# Fitting a minibinder to a probable glycine cleavage system H protein

An isoleucine in a loop between two strands marks this site on the target, a probable glycine cleavage system H protein. Hydrophobic and acidic side chains lie nearby, and a 65-residue minibinder faces them with the first two of its three helices.

Target sequence: MSFDVPDDRGYMESHEWASDEGGTARVGISDFAQDELGDIVFVEFPDEGAEIAHDEQLGVVESIKAVSDLYSPVSGTVTATNDELLDAPELLNDDPYGEGWLVEVDLADESGLDELLSADEYRDQIE

Starting binder sequence: PEELAERVLELIRRARGRSREARERARAVHRLYLRFREDGGEPERERVVEEAIEEVARFIEREAQ

The predicted pose of the binder on its target:
């Protein structure tokens, strides 16, 4: 009974991930986070063009049993949002590392990705 | 408590594809439900959630006409 934790991205202690997409980063929540939350019913994220900073509140995710703030793993400008989540928030439950992405961010400082938890470090935290 | 959660879920699903106000009102009902859970299922809070569900359901019905 273990959660999926891909090795190709970095993680926050608060369970967000960032995947480097060549100068931009895709941001989402981990398999552990979606399991802890349960059925997700609402998600809120910033508009395209918004500037966000590492560890700044990015948005909100709400499940039937909990509300959780989302924090940004990276600093930069939001260049895309996953608007499918507005009508199908269950994508966060079903495919948290793929179709369940939240935003893409044009990175202000690419070195900040190296400061995130590795998959192994994150896996140790959620045991 | 599980029955109340299902009613809240149904309301949320009904609000999808409706106006922004309908969705926001359903979200507010969800927040009341969470408070009810946090307070250990207090009957007075349960009644507040039930009334809110009915009010938002009526709002959605009026909008659909």
């Amino acid at each position: 009974m273990s959660f999926d934790v891909p090795d190709d991205r970095g993680y926050m202690e608060s369970h967000e991930w960032a995947s480097d997409e060549g100068g931009t980063a895709r941001v989402g929540i981990s398999d552990f986070a979606q399991d802890e939350l349960g059925d997700i019913v609402f998600v809120e994220f910033p508009d395209e063009g918004a500037e966000i900073a590492h560890d700044e509140q990015l948005g909100v995710v709400e499940s039937i049993k909990a509300v959780s703030d989302l924090y940004s793993p990276v600093s930069g400008t939001v260049t895309a949002t996953n608007d499918e989540l507005l009508d199908a928030p269950e994508l966060l439950n079903d495919d948290p590392y793929g179709e369940g992405w939240l935003v893409e961010v044009d990175l202000a400082d690419e070195s900040g990705l190296d400061e995130l938890l590795s998959a192994d470090e994150y896996r140790d935290q959620i045991e | 408590p599980e029955e109340l959660a299902e009613r809240v879920l149904e309301l949320i699903r009904r609000a999808r594809g409706r106006s922004r106000e309908a969705r926001e009102r359903a979200r507010a009902v969800h927040r009341l439900y969470l408070r009810f859970r946090e307070d250990g299922g207090e009957p007075e809070r349960e009644r507040v959630v039930e009334e809110a569900i009915e009010e938002v359901a009526r709002f959605i019905e009026r909008e659909a006409q």

All structures and binding outcomes here are computed predictions, with nothing measured at the bench. Every substitution is in the binder, and each trial is compared with the reference, the best design so far.

## Around the target's Ile64 and Val41

Problem: Binder Ala5, in helix 1, grazes target Ile64, while Arg37, in helix 2, rests against target Lys65. What does p.Ala5Asp + p.Arg37Leu do?

Solution: Predicted affinity is about the same, so the reference stays. Leu37 keeps the Lys65 contact and Asp5 still grazes Ile64, though binder His30 loses its hydrogen bond to target Glu62. Packing against the lysine apparently does not require arginine.

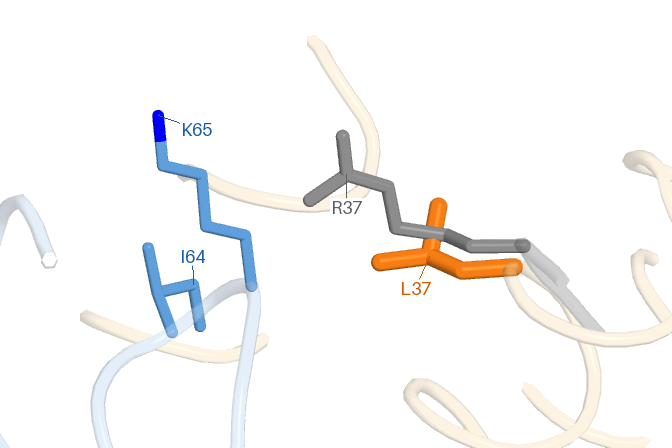
The p.Arg37Leu site with target Ile64 and Lys65, showing the old side chain in gray, the new in orange and target residues in blue. Dashes in these pictures mark polar contacts in a single prediction; the discussion ignores those that don't recur across predictions.

Problem: Binder Ile12, in helix 1, lies against the target's strand residues Val41 and Phe42. How does p.Ile12Met fare?

Solution: It is expected to reduce affinity and is dropped. The variant cannot be placed confidently on the target. Methionine is also hydrophobic, so this patch may prefer isoleucine's compact, branched shape.

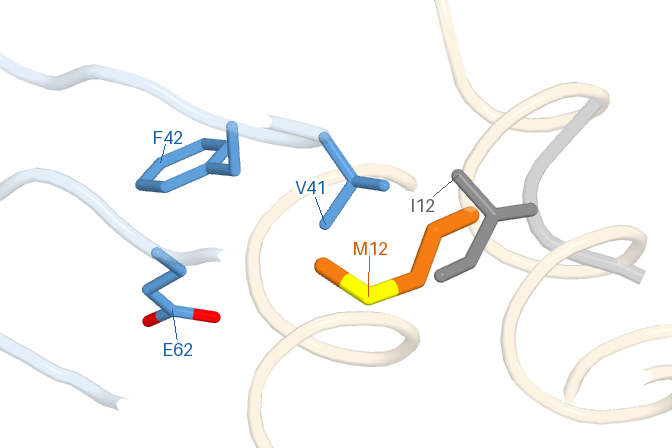
The p.Ile12Met site with target Val41, Phe42 and Glu62.

Problem: Binder Val8, in helix 1, contacts target Ile64. What follows from p.Val8Ala?

Solution: Predicted affinity is lower, and valine stays. No reliable binding arrangement emerges. Removing two methyl groups may loosen packing around Ile64 or within the binder.

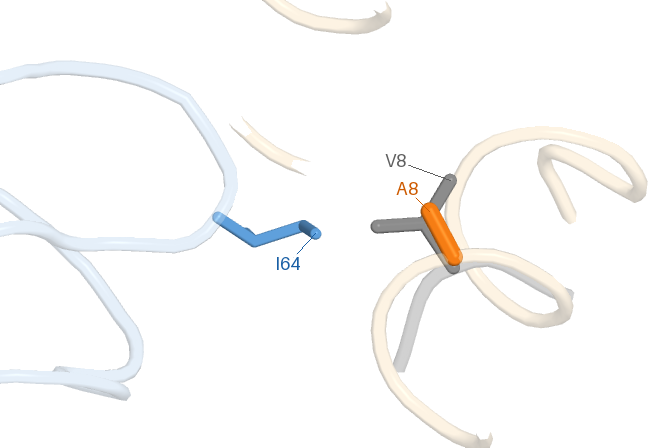
The p.Val8Ala variant laid onto the reference pose, beside target Ile64.

Problem: Neighbouring binder Leu9 also leans on target Ile64. What is the effect of p.Leu9Val?

Solution: The variant is inferior by the score and is discarded. Its placement is uncertain, but valine's shorter reach and weaker preference for helices are plausible causes.

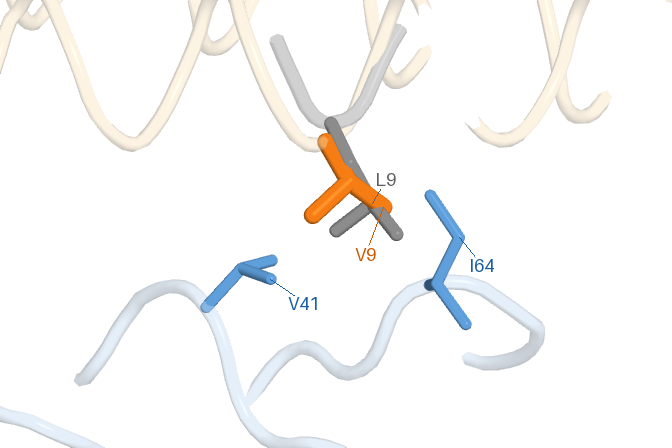
The p.Leu9Val site with target Val41 and Ile64.

## The arginines facing the target's strands

Problem: In binder helix 2, Arg27 lies against target Phe42 and forms salt bridges with Glu44 and Glu62. Binder Tyr33 and Arg37 contact target Ile64 and Lys65, respectively. How does p.Arg27Val + p.Tyr33Val + p.Arg37Gln compare?

Solution: It is predicted to destabilize the complex and is not kept. The new contacts are unresolved. Valine cannot form the salt bridges, a likely cost, although this trial isolates no single substitution.

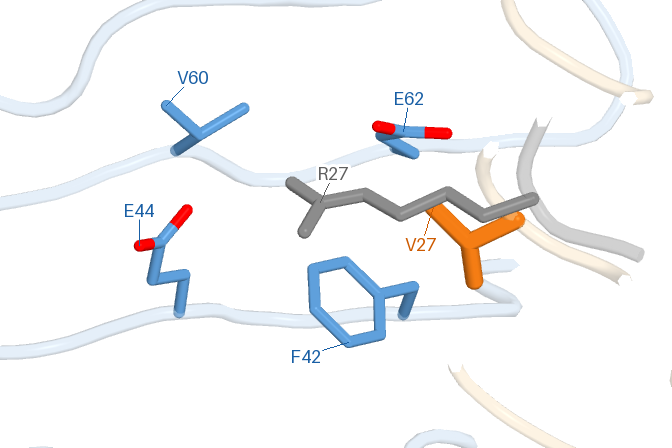
The p.Arg27Val site with target Phe42, Glu44, Val60 and Glu62.

Problem: Binder Arg16, in helix 1, hydrogen-bonds to the target's Val41 backbone and touches Pro89. Binder Ala5 grazes target Ile64, and Arg27 pairs with the two target glutamates. What about p.Ala5Trp + p.Arg16Asn + p.Arg27Phe?

Solution: Predicted affinity is lower, leaving the reference unchanged. There is no dependable pose. Phenylalanine could in principle pack against target Phe42, but it cannot replace arginine's charge, and the other substitutions may also contribute.

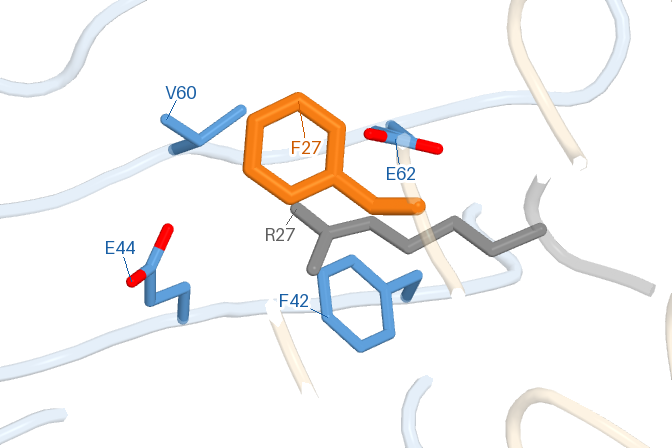
The p.Arg27Phe site with target Phe42, Glu44, Val60 and Glu62.

Problem: Binder Arg31, in helix 2, touches target Val67 and forms a salt bridge with Glu62. With Ala5 and Arg16 starting from the contacts just described, what does p.Ala5Ile + p.Arg16Val + p.Arg31Trp do?

Solution: The set is expected to reduce affinity and is dropped. Its binding geometry is unclear. Giving up a salt bridge and a backbone hydrogen bond may outweigh any added hydrophobic contact.

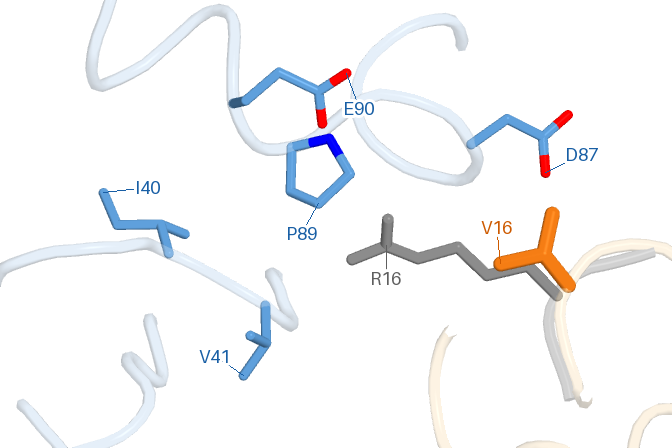
The p.Arg16Val site, overlaid on the reference pose, with target Ile40, Val41, Asp87, Pro89 and Glu90.

Problem: Binder Ile12 meets target Val41 and Phe42, Arg31 pairs with target Glu62, and Arg37 touches target Lys65. How does p.Ile12Trp + p.Arg31Gln + p.Arg37Asp fare?

Solution: It is inferior by the score, so the starting design remains the reference. No trustworthy pose results. Tryptophan may crowd the hydrophobic patch, and a more negative binder may suit this acidic target poorly.

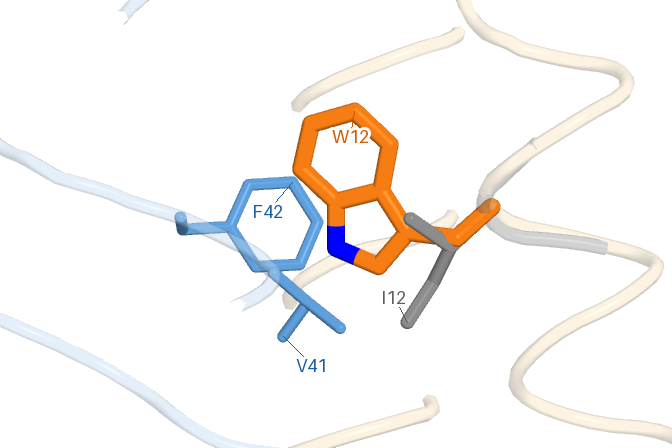
The p.Ile12Trp site, overlaid on the reference pose, with target Val41 and Phe42.

## Helix 2 and the target's Ile64 loop

Problem: Binder His30 contacts target Val41, Phe42 and Ile64, and hydrogen-bonds to Glu62 and the backbones of Ser63 and Ile64. Binder Arg37 rests on target Lys65. What follows from p.His30Asn + p.Arg37Leu?

Solution: The pair is expected to enhance affinity and enters the reference. Asn30 keeps the Ser63 backbone bond, Leu37 grazes Ile64, and binder Arg27 gains packing against target Glu44. A smaller polar side chain may fit the strand edge more comfortably. Since p.Arg37Leu appeared in a neutral trial, Asn30 is the likelier contributor, but neither is tested alone.

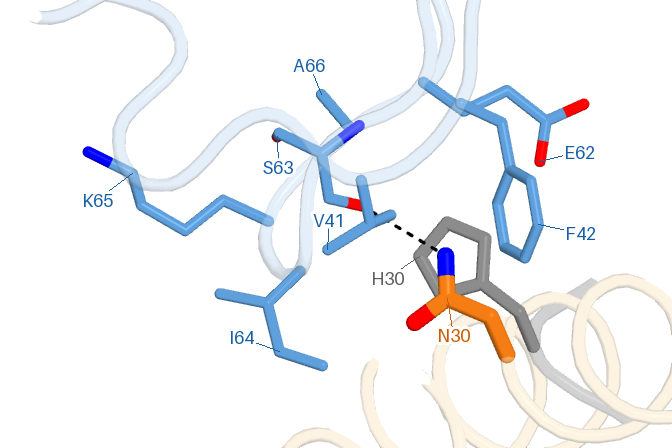
The p.His30Asn site with target Val41, Phe42 and Glu62 through Ala66.

Problem: Binder Tyr33 sits against target Ile64. What is the effect of p.Tyr33Phe?

Solution: Predicted affinity is higher, and Phe33 is carried forward. Its ring only brushes Ile64 in this model, so the contacts do not explain the gain. Losing the hydroxyl may suit the nonpolar surroundings.

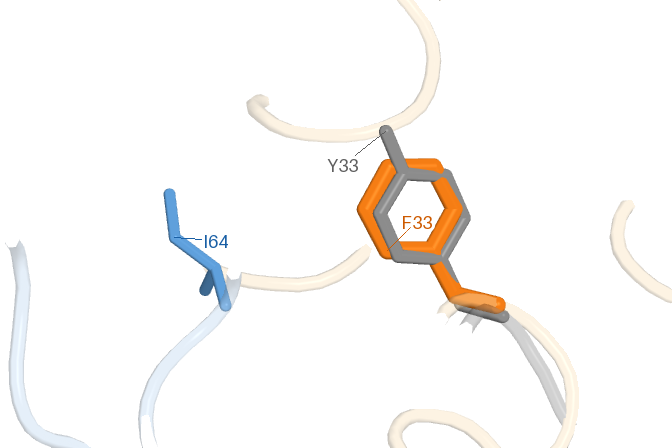
The p.Tyr33Phe site with target Ile64.

## The target's Pro89 and the binder's periphery

Problem: Binder Arg16 now touches target Pro89 and forms a salt bridge with Glu90. Arg18, in helix 1, has no steady target contact, and Arg23, in helix 2, grazes target Phe42. How does p.Arg16Ile + p.Arg18Ala + p.Arg23Ala compare?

Solution: It is far superior by the score and becomes the reference. Ile16 nestles against target Phe42, Asp87 and Pro89, while Ala18 makes no steady contact and Ala23 still grazes Phe42. Hydrophobic packing plausibly repays the lost salt bridge, and the alanines may steady the helices. Valine at position 16 appeared in an inferior set, but that set also removed binder Arg31.

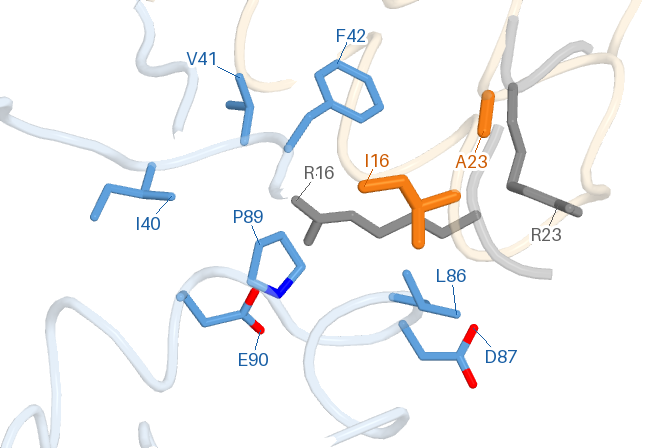
The p.Arg16Ile + p.Arg23Ala sites with target residues including Phe42, Asp87, Pro89 and Glu90.

Problem: Binder Arg7, in helix 1, and Glu63, in helix 3, make no lasting contact with the target. What does p.Arg7Gln + p.Glu63Leu do?

Solution: Predicted affinity is lower, and the pair is discarded. Neither new residue engages the target, so the contacts offer no explanation.

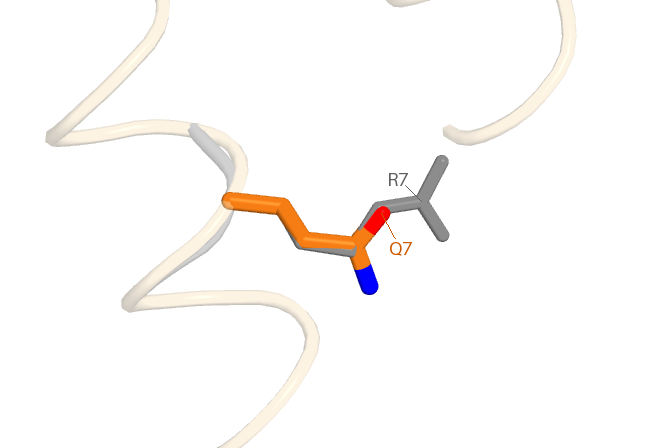
The p.Arg7Gln site, with no target residue near enough to draw.

## Across the central face

Problem: Binder Ile12 covers target Val41 and Phe42, and Arg27 bridges target Glu44 and Glu62. Leu34, in helix 2, contacts target Lys65 and Ala66. What about p.Ile12Met + p.Arg27Ile + p.Leu34Trp?

Solution: The set is predicted to destabilize the complex greatly and is dropped. Its contacts cannot be assigned. Methionine was already unfavorable alone, and lost salt bridges and extra bulk beside the loop may add to the cost.

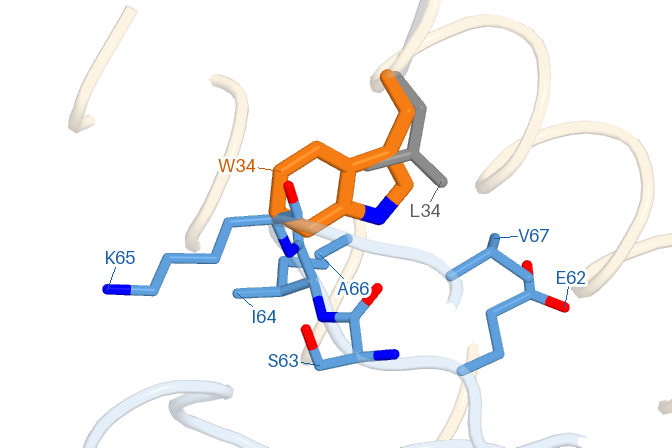
The p.Leu34Trp site, overlaid on the reference pose, with target Glu62 through Val67.

Problem: In the current reference, binder Asn30 hydrogen-bonds to target Glu62 and the Ser63 backbone, and binder Phe33 rests on target Ile64. Val48, in helix 3, has no steady target contact. How does p.Asn30Phe + p.Phe33His + p.Val48Glu fare?

Solution: Predicted affinity is far lower, so the reference holds. The model settles on no convincing pose. A phenylalanine side chain cannot supply asparagine's hydrogen bonds, though the added polarity at positions 33 and 48 could also matter.

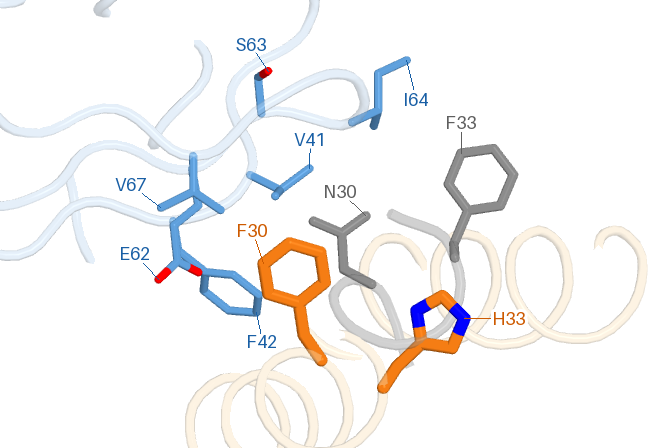
The p.Asn30Phe + p.Phe33His sites with target Val41, Phe42, Glu62, Ser63, Ile64 and Val67.

Problem: Binder Arg13, in helix 1, brushes target Asp39 and Glu90, while binder Ile12 and Arg27 meet the hydrophobic patch and the glutamate pair. What follows from p.Ile12Leu + p.Arg13Lys + p.Arg27Pro?

Solution: The variant is far inferior by the score and is set aside. It cannot be positioned reliably. Proline is the main suspect because it removes the salt bridges and tends to break helices, but its effect is not isolated.

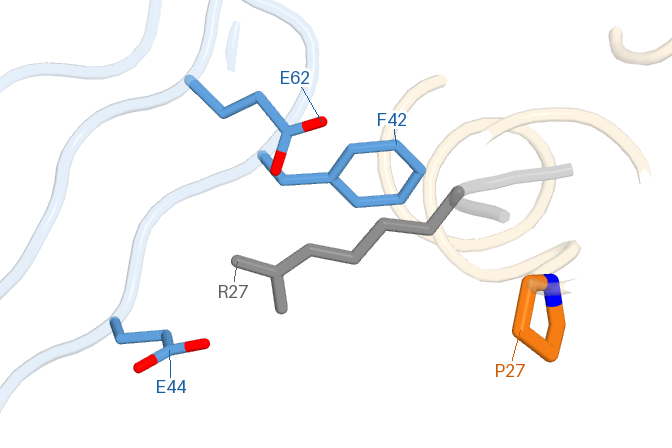
The p.Arg27Pro site, overlaid on the reference pose, with target Phe42, Glu44 and Glu62.

## The early turns of helices 1 and 2

Problem: Binder Glu24, in helix 2, has no persistent target contact. What is the effect of p.Glu24Leu?

Solution: It is expected to reduce affinity sharply, and glutamate stays. Leu24 has no steady target contact either, leaving the drop unexplained at the interface. The glutamate might support the binder's own structure.

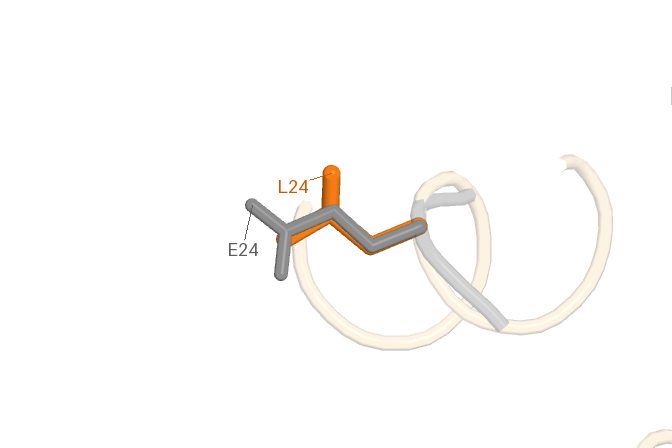
The p.Glu24Leu site, with no target residue close enough to show.

Problem: In helix 1, binder Ala5 grazes target Ile64, while binder Arg7 and Glu10 lack steady target contacts. How does p.Ala5Asp + p.Arg7Gln + p.Glu10Arg compare?

Solution: It is predicted to stabilize the complex and becomes the reference. The new residues add no contacts themselves. However, binder Leu9 regains packing on target Ile64 as binder Val8 loses it, and binder Arg13 gains a hydrogen bond to the target's Ile40 backbone and packing against Glu90. Redistributed charge may reseat the helix. Only Arg10 is new to these trials, but it may depend on its partners.

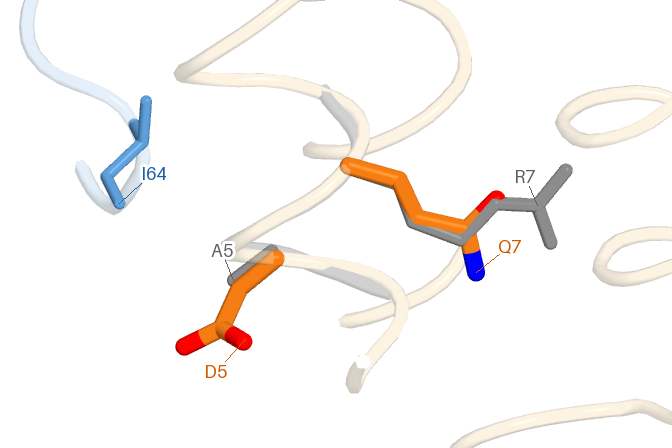
The p.Ala5Asp + p.Arg7Gln sites with target Ile64.

Problem: Binder Asp5 lightly touches target Ile64, and binder Leu9 lies against target Asp39 and Ile64. What does p.Asp5Leu + p.Leu9His do?

Solution: Predicted affinity is much lower, and the pair is not kept. The bound arrangement is uncertain. Together with the earlier valine result, this suggests that position 9 favors leucine's nonpolar reach, although Leu5 may share responsibility.

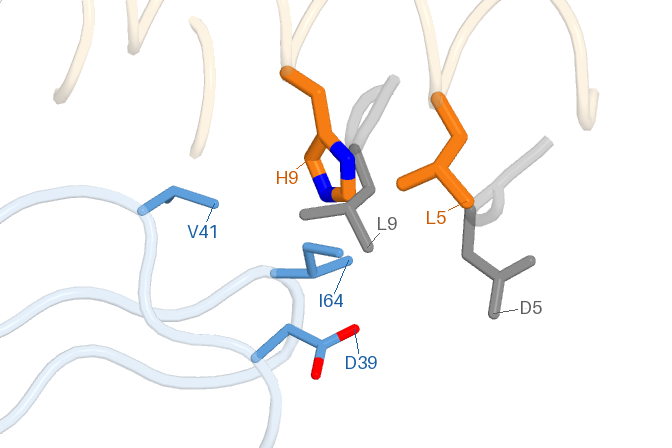
The p.Asp5Leu + p.Leu9His sites with target Asp39, Val41 and Ile64.

## The interface as a whole

The best design carries p.Ala5Asp + p.Arg7Gln + p.Glu10Arg + p.Arg16Ile + p.Arg18Ala + p.Arg23Ala + p.His30Asn + p.Tyr33Phe + p.Arg37Leu. Its predicted affinity is far higher than the starting design's, and its interface is modelled with confidence.

Final binder sequence: PEELDEQVLRLIRRAIGASREAAERARAVNRLFLRFLEDGGEPERERVVEEAIEEVARFIEREAQ

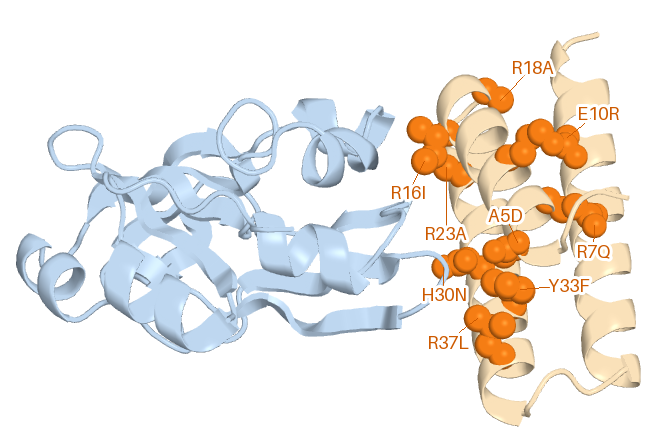
The final complex, with the target pale blue, the binder pale orange and side chains that differ from the start as orange spheres.

On binder helix 1, the predictions favor branched hydrophobic side chains: Leu9 against target Asp39 and Ile64, Ile12 against target Val41 and Phe42, and Ile16 against target Phe42, Asp87 and Pro89. Binder Arg13 adds a hydrogen bond to the target's Ile40 backbone and a salt bridge with Glu90.

On helix 2, they favor positive charge, with Arg27 pairing with target Glu44 and Glu62, and Arg31 with Glu62. They also favor a small polar Asn30 for hydrogen bonds to target Glu62 and the Ser63 backbone, phenylalanine over tyrosine at position 33, and Leu34 against target Lys65 and Ala66.

The predictions argue against shortening binder Val8 or Leu9, putting methionine at position 12, or replacing Glu24 with leucine despite its lack of steady target contact. They also disfavor removing binder Arg27 or Arg31 and placing bulky aromatics at positions 12, 30 or 34, although that evidence comes only from combined substitutions.